# Editing a minibinder against RecX

The target is the regulatory protein RecX.

Target sequence: MSQALEKLRQYCAYQERCHSEVKYRALELGMRGNEVEEAIAALIADNFLNEERFAKAYAGGKFRMKQWGRKKIQASLKMKQVSAYCIKKGLAEIDEDDYLQVVQQQAEKKYQSLKGEIPMKRKYKTMQYLLQRGFEQELISEALEQIANNSDFK

Starting binder: MSIRERATELEAELERKLAEVEALAATERTERRERQLLIMIGDARMVLDEPETDEDDRNYIRNKRSEVL

Backbone model:
């Protein structure tokens, strides 16, 4: 086993990696051409590298750490060249009840920060803010409806 | 203390807690706790692996440290 392949194994063992990350690391270690593809195949065969595991860890992590919505997580995974299949599996890792709770909490926090503006402007700005964070419009609308029915958020 | 130092400290404490749970008899509850700890370790490592951190990362690490430490 080459020194470069052993370093790639350690790289994958520390944290889940996508294929593009491993490719760039292999090039940094001096691997070329078929050597890179053979290294990736070996890592996959020995279960050091699994793009579905990466997608699950990434999606879960971005949701927990940055409270990104699914649309933003999906866009970020696409930029990393992760397949549509793995993206779907990664997004499924996010618990639906937890996701809805985050949408509600983020909508409430943003809406409250806009206290002093008229309700229509507050709703509009809250919608735009959460859309930009990657949340689905239908879920944001439901959260805003709950806020409108709750006198605590006047 | 820098965010990287805080995340390193968090990772180390999480690994200590994982070792404690791994020493217990395997039950549905202890296995669930192991998965939770592994997830938190991965998240801390994700922050440590970033070339730059942002306010969300700092808030996450601060809140998680308070919860765990």
């Amino acid at each position: 086993m080459s020194q470069a392949l052993e370093k790639l194994r350690q790289y994958c063992a520390y944290q889940e990696r996508c294929h593009s990350e491993v490719k760039y690391r292999a090039l940094e270690l001096g691997m070329r051409g078929n050597e890179v593809e053979e290294a990736i195949a070996a890592l996959i065969a020995d279960n050091f590298l699994n793009e579905e595991r990466f997608a699950k860890a990434y999606a879960g992590g971005k949701f927990r750490m940055k409270q990104w919505g699914r649309k933003k997580i999906q866009a970020s995974l696409k930029m990393k060249q992760v397949s549509a299949y793995c993206i779907k599996k990664g997004l499924a890792e996010i618990d639906e009840d937890d996701y809805l709770q985050v949408v509600q909490q983020q909508a409430e926090k943003k809406y409250q920060s806009l206290k002093g503006e008229i309700p229509m402007k507050r709703k509009y700005k809250t919608m735009q803010y959460l859309l930009q964070r990657g949340f689905e419009q239908e879920l944001i609308s439901e959260a805003l409806e709950q806020i409108a029915n709750n006198s605590d958020f006047k | 203390m820098s965010i990287r130092e805080r995340a390193t400290e968090l990772e180390a404490e999480l690994e200590r807690k994982l070792a404690e749970v791994e020493a217990l008899a395997a039950t549905e509850r202890t296995e669930r706790r192991e998965r939770q700890l592994l997830i938190m370790i991965g998240d801390a490592r994700m922050v440590l692996d970033e070339p730059e951190t942002d306010e969300d990362d700092r808030n996450y690490i601060r809140n998680k440290r308070s919860e765990v430490l």

All structures and outcomes here are predictions from a structural model, plausible but not verified by measurement.

## 1. What does Ala44Val do in the binder's second helix?

The modelled interface improves, and this design becomes the parent for the next edits. Neither alanine nor valine keeps a steady hold on the target, and the binder's Tyr60 loses its contact with the target's Arg64, so the contacts do not explain the gain. The larger side chain may help the binder's own packing.

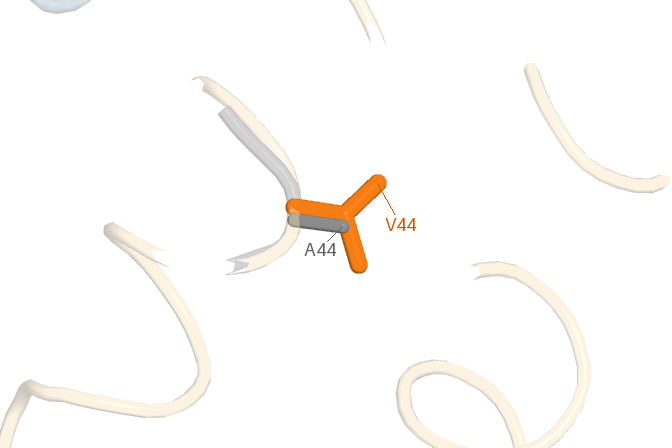
Ala44Val, with the old side chain gray and the new one orange; target residues, blue in the close-ups, are too distant to appear here. Here and below, any dashes link polar atoms that lie close in one sampled model; the description keeps to bonds found in a majority of the models.

## 2. How does Asp56Asn fare in the third helix?

The predicted effect is neutral, and the parent stays. Asparagine gives up aspartate's salt bridge with the target's Arg133, but still rests against the target's Lys66 and adds a hydrogen bond to its backbone. The binder's Glu50 and Asp57 also make new contacts with Lys66, and its Val47 meets the target's Met65. Gains and losses seem to balance.

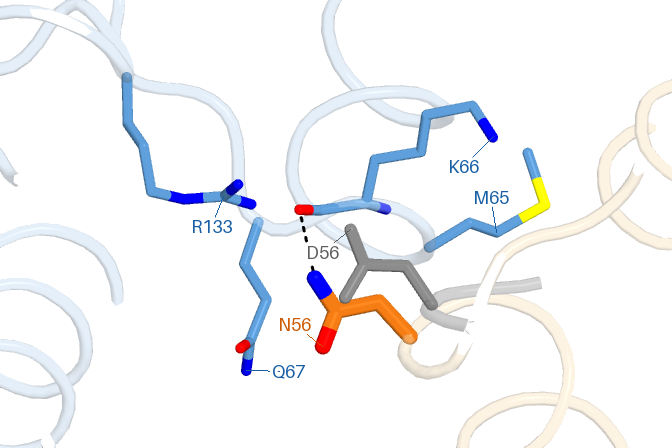
Asp56Asn beside the target's Met65, Lys66, Gln67 and Arg133.

## 3. What happens with Met46Ile and Asp57Glu together?

The modelled interaction gets much weaker, and both edits are dropped. In the second helix, Met46 lies against the target's Lys62 and Met65, while the shorter, branched isoleucine reaches only Met65. In the third, Glu57 keeps the salt bridge to the target's Lys66 and also leans against it. Lost reach at position 46 could matter, but this design cannot separate the edits.

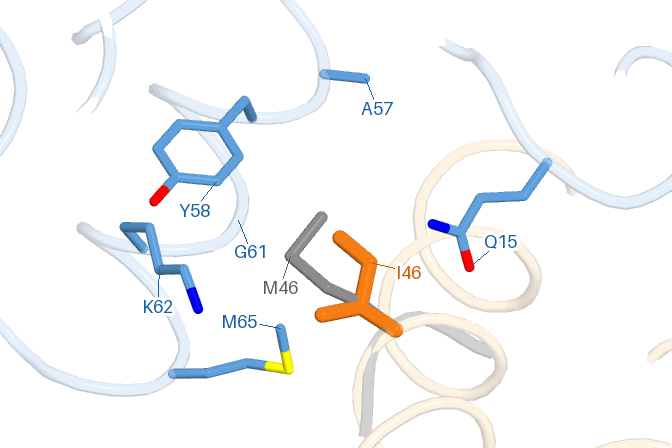
Met46Ile with the target's Tyr58, Lys62 and Met65 among the surrounding residues.

## 4. What follows from Arg45Phe in the second helix?

The design is far less likely to bind, by the model, and is set aside. The parent's Arg45 lies along the target's Tyr14 and hydrogen-bonds to its backbone. A phenylalanine ring could cover a tyrosine but cannot donate that bond, which may be why no reliable placement of the binder emerges.

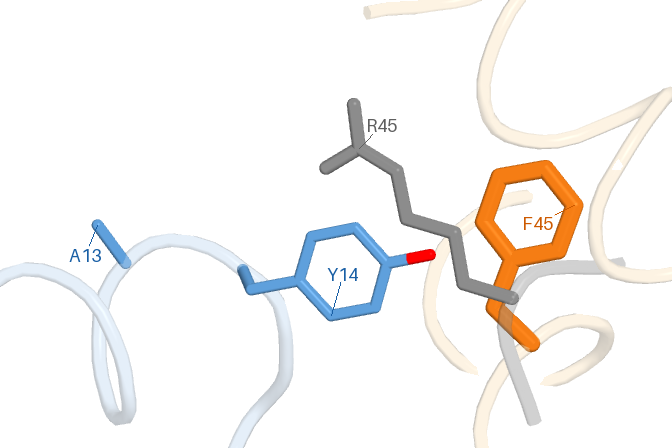
Arg45Phe near the target's Ala13 and Tyr14.

## 5. How does the complex respond to Asp43Leu?

The edit is predicted to destabilize the complex severely, so Asp43 stays. From the second helix, this aspartate forms a salt bridge with the target's Arg64 and sits against Met65. Leucine might suit the methionine, but it offers the arginine no charge. The model no longer docks the binder with any certainty.

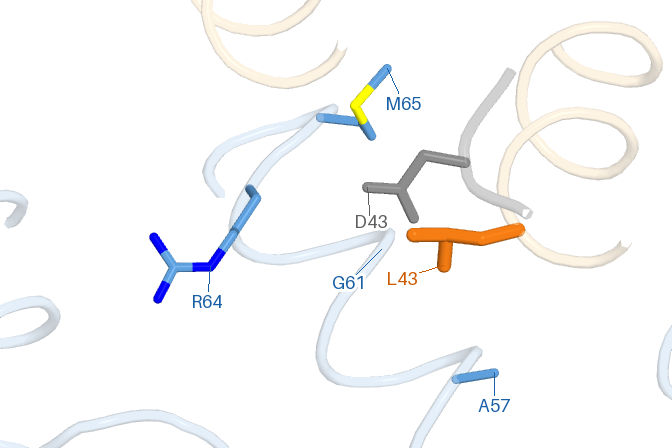
Asp43Leu among the target's Ala57, Gly61, Arg64 and Met65.

## 6. What comes of Arg45Leu?

The predicted effect is strongly negative, and the parent is unchanged. The binding geometry becomes uncertain, as it does with phenylalanine. Leucine mimics the nonpolar stem that arginine lays against the target's Tyr14, but lacks its charged, hydrogen-bonding tip. Hydrophobic contact alone appears insufficient.

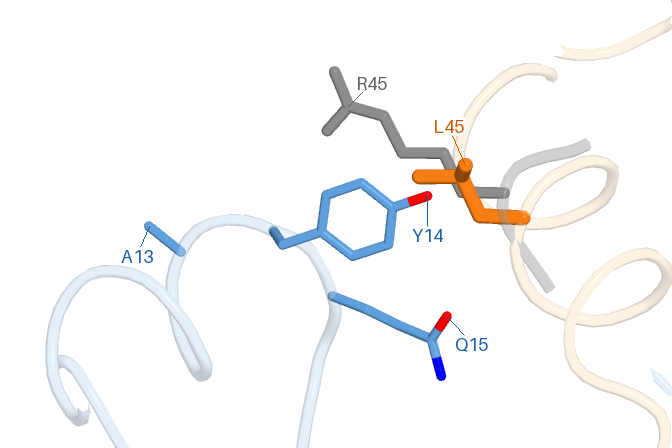
Arg45Leu next to the target's Ala13, Tyr14 and Gln15.

## 7. What difference does Tyr60Phe make in the third helix?

The modelled interface is essentially unchanged, and the parent keeps its tyrosine. Either ring rests on the target's Met65, whose flexible, sulfur-containing side chain is a natural partner for aromatics. The ring seems to do the work, with little help from the hydroxyl.

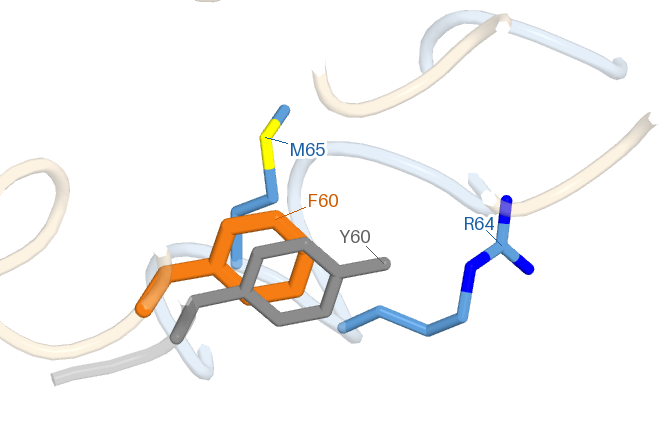
Tyr60Phe facing the target's Arg64 and Met65.

## 8. What do Arg6Lys and Val47Phe do as a pair?

They are predicted to stabilize the complex, and both pass into the new parent. Position 6, in the first helix, has no lasting target contact with either residue. Position 47, in the second, only grazes the target's Met65 before and after. The new contacts arise elsewhere: the binder's Asp49 settles against the target's Gln15, and its Asp57 against Lys66. The binder may sit a little differently, but neither edit can take the credit alone.

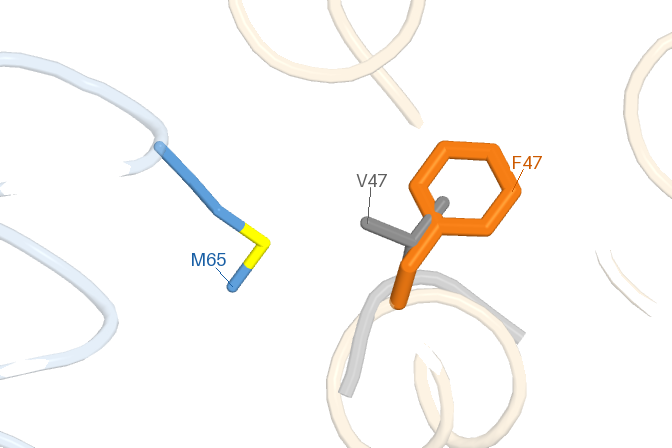
Val47Phe beside the target's Met65.

## 9. How does Glu11Leu play out in the first helix?

The modelled interface deteriorates sharply, and the edit is discarded. Both side chains merely brush the target's Tyr14, yet distant contacts rearrange. The binder's Met46 leaves the target's Lys62 and Met65, its Asp54 loses a salt bridge to Lys66, and its Asp49 comes close to the like-charged Glu21. New links from the binder's Glu50 to Lys66 and Asp56 to Tyr129 evidently fail to compensate. Glu11 may help position the binder indirectly.

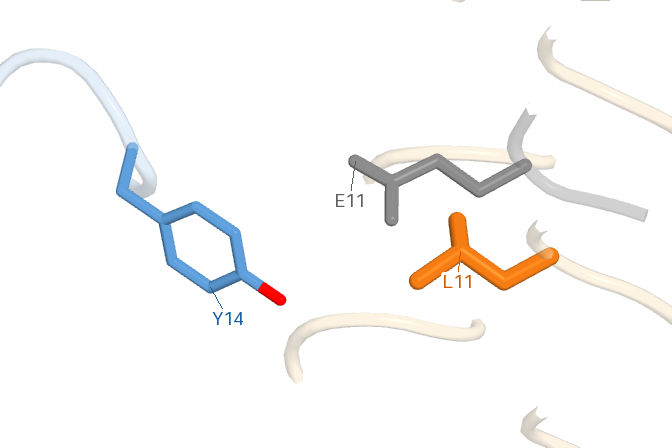
Glu11Leu near the target's Tyr14.

## 10. What is the effect of Glu50Asp in the loop between the second and third helices?

The design is about as likely to bind, by the model, so the parent stands. Glutamate pairs with the target's Lys62, and aspartate pairs with both Lys62 and Lys66, while the binder's Asp49 slips off the target's Gln15. Either acid seems to suit these flexible lysines.

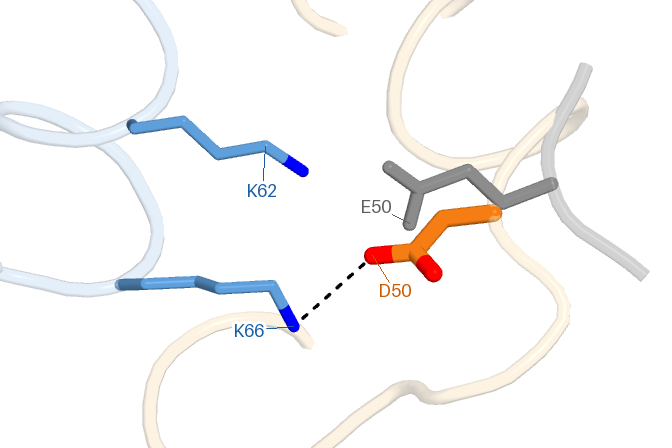
Glu50Asp with the target's Lys62 and Lys66.

## 11. And what of Glu50Tyr?

The modelled interaction gets weaker, and Glu50 remains. Tyrosine trades the salt bridge with the target's Lys62 for glancing contacts with Glu21, Tyr58, Lys62 and Lys80. The contact between the binder's Asp49 and the target's Gln15 goes too, but it also does with aspartate, so the missing charge is the likelier cause.

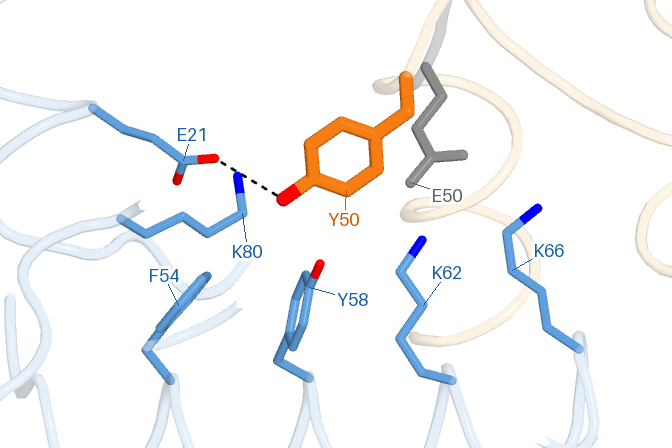
Glu50Tyr amid the target's Glu21, Tyr58, Lys62 and Lys80.

## 12. Where does Asp57Leu lead?

The predicted effect is heavily negative, and the edit is not kept. Asp57 nestles against the target's Lys66 and pairs with its charge, whereas leucine only skims Met65. The binder's Asp54 and Asp56 also lose their salt bridges, to Lys66 and Arg133 respectively. Asp57 seems to hold this whole acidic stretch against the basic target surface.

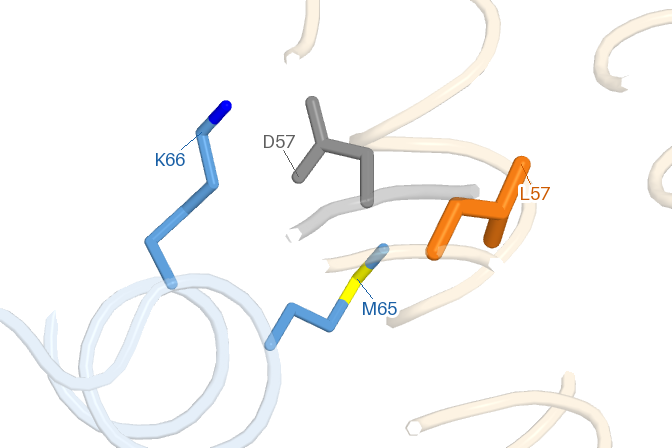
Asp57Leu beside the target's Met65 and Lys66.

## 13. How do Glu11Lys and Asp43Glu fare together?

The pair is predicted to destabilize the complex greatly, and neither is retained. The model finds no dependable arrangement for the chains. Lys11 reverses a charge near the target's Tyr14, while Glu43 keeps the charge that pairs with the target's Arg64 but carries it on a longer arm. Both positions are sensitive to leucine, so either edit could be responsible.

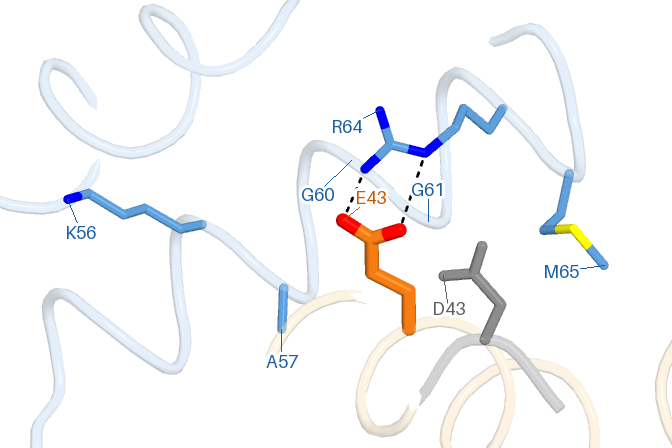
Asp43Glu with the target's Gly61, Arg64 and Met65 among its neighbors.

## 14. What happens with Arg45Ile?

The modelled interaction becomes far weaker, and Arg45 stays. Again the binder's placement is unresolved. Like phenylalanine and leucine, isoleucine has no side-chain donor for the backbone of the target's Tyr14, which suggests that polar chemistry matters more here than the choice of hydrophobic shape.

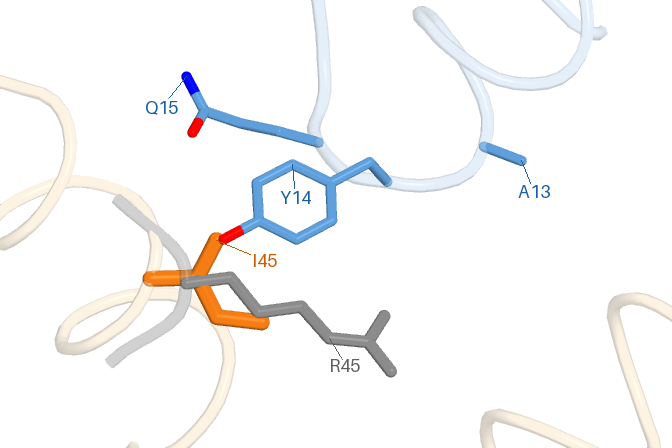
Arg45Ile next to the target's Ala13, Tyr14 and Gln15.

## 15. What does Tyr60Pro do?

It leaves the binder much less likely to bind, by the model, with no trustworthy docked structure, and the parent is kept. Proline removes the aromatic ring that covers the target's Met65. It also lacks the backbone NH that a helix needs, so it may distort the third helix.

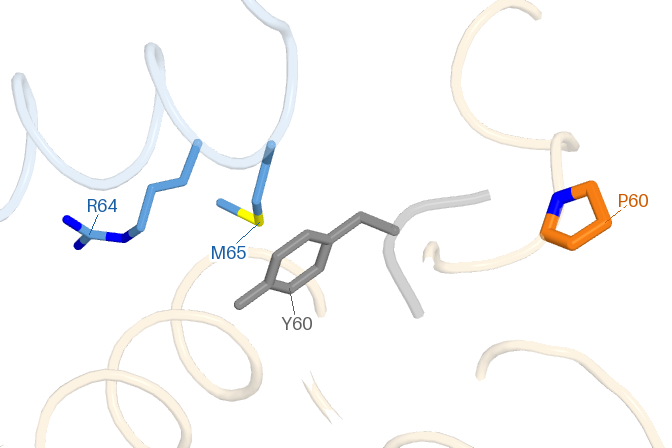
Tyr60Pro, laid onto the earlier design's pose, near the target's Arg64 and Met65.

## 16. What does Asp56Asn do in the present parent?

This time the modelled interface improves, and Asn56 is carried forward. The local exchange matches that in design 2: the salt bridge to the target's Arg133 goes, contact with Lys66 persists, and the amide hydrogen-bonds to the Lys66 backbone. The parent now carries Lys6 and Phe47, so the edit's value appears to depend on its background, though these contacts do not show why.

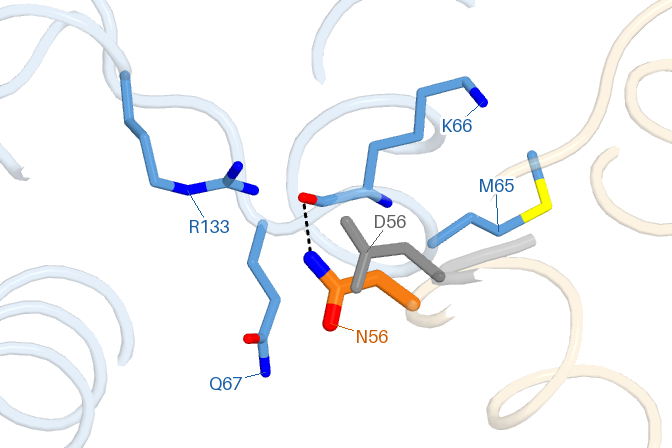
Asp56Asn with the target's Met65, Lys66, Gln67 and Arg133.

## 17. How does Asp57Glu fare alone?

The predicted effect is negative, so Asp57 stays. Either acid lies against the target's Met65 and Lys66, forms a salt bridge with Lys66, and shares a backbone-to-backbone hydrogen bond with Met65. The contacts therefore leave the decline unexplained. Perhaps the longer side chain gives up more freedom to make the same interactions.

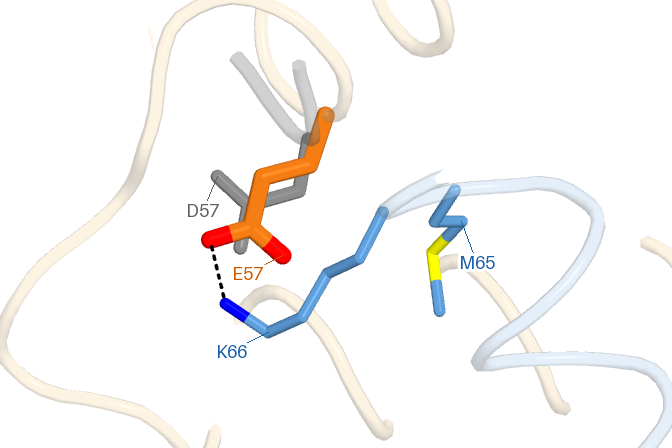
Asp57Glu against the target's Met65 and Lys66.

## 18. What results from Glu11Ser with Arg45Asp?

The modelled interface deteriorates drastically, and both edits are dropped. The parent's Arg45 engages the target's Tyr14 and makes a backbone hydrogen bond to Gln15, while Glu11 lightly touches Tyr14. The variant has no convincing bound position. Aspartate lacks arginine's reach, positive charge and donor groups, but serine also removes a sensitive glutamate, so the blame cannot be assigned.

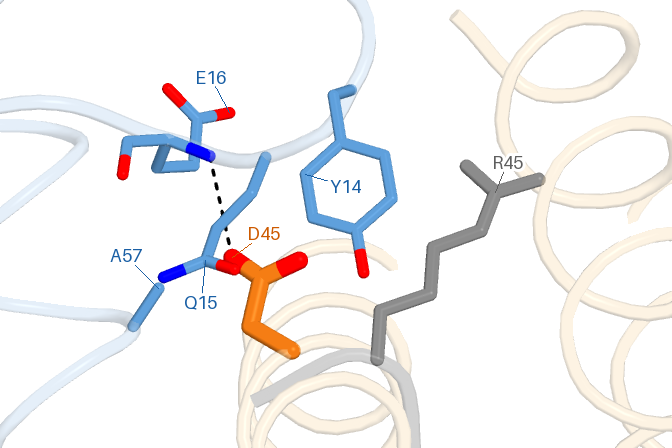
Arg45Asp near the target's Tyr14, Gln15, Glu16 and Ala57.

## 19. What do Met46Trp and Asp54Gln do together?

The modelled interaction weakens greatly, and the parent stands. Met46 now rests on the target's Tyr58 and Met65. Tryptophan hydrogen-bonds to Gln15 and spreads over Gln15, Phe54, Ala57 and Tyr58, but abandons Met65, as does the binder's Asp57. In the loop, Gln54 turns a salt bridge with the target's Lys66 into a faint touch. Either edit may be at fault, and tryptophan's broader contact does not rescue the pair.

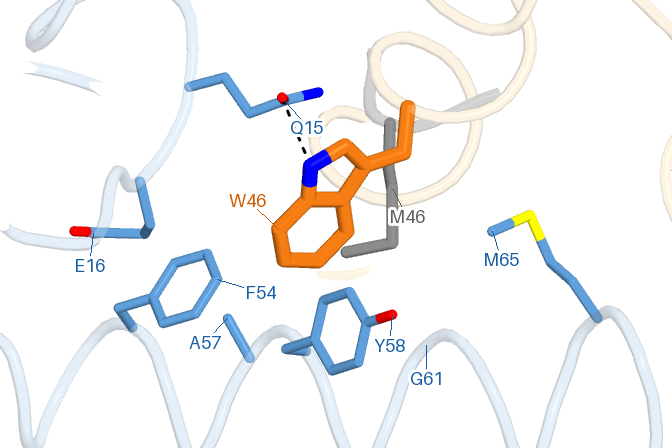
Met46Trp among the target's Gln15, Phe54, Ala57, Tyr58 and Met65.

## What the predictions favor against RecX

The best design overall is design 16, carrying Arg6Lys, Ala44Val, Val47Phe and Asp56Asn. The model is confident in its interface and finds it far more likely to bind than the starting binder.

Final sequence: MSIREKATELEAELERKLAEVEALAATERTERRERQLLIMIGDVRMFLDEPETDENDRNYIRNKRSEVL

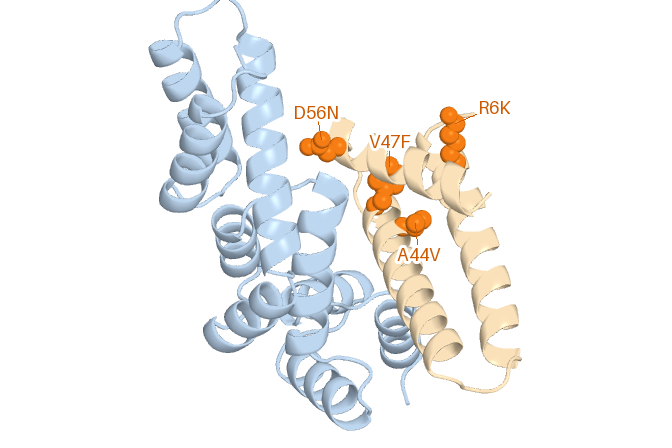
The final complex, with the target pale blue, the binder pale orange and the side chains that differ from the start as orange spheres.

The predictions favor a binder that covers the target's Met65 and meets the surrounding positive charges with acids. Binder Asp43 pairs with the target's Arg64, Asp49 with Arg17, either acid at position 50 with Lys62, and Asp54 and Asp57 with Lys66. Position 57 prefers the shorter acid, and position 56 can benefit from an amide that bonds to the Lys66 backbone.

Against Met65, the model favors tyrosine or phenylalanine at binder position 60. It also retains methionine at 46, although replacements there were tested only in pairs. Position 45 calls for arginine, which both lies along the target's Tyr14 and bonds to its backbone. Glu11 is best kept despite its slight contact, and Val44 and the Lys6–Phe47 pair appear to help indirectly.

The edits to avoid, by these predictions, are hydrophobic or aromatic replacements for the binder's charged residues at 11, 43, 45, 50 and 57, and proline at position 60 in the third helix.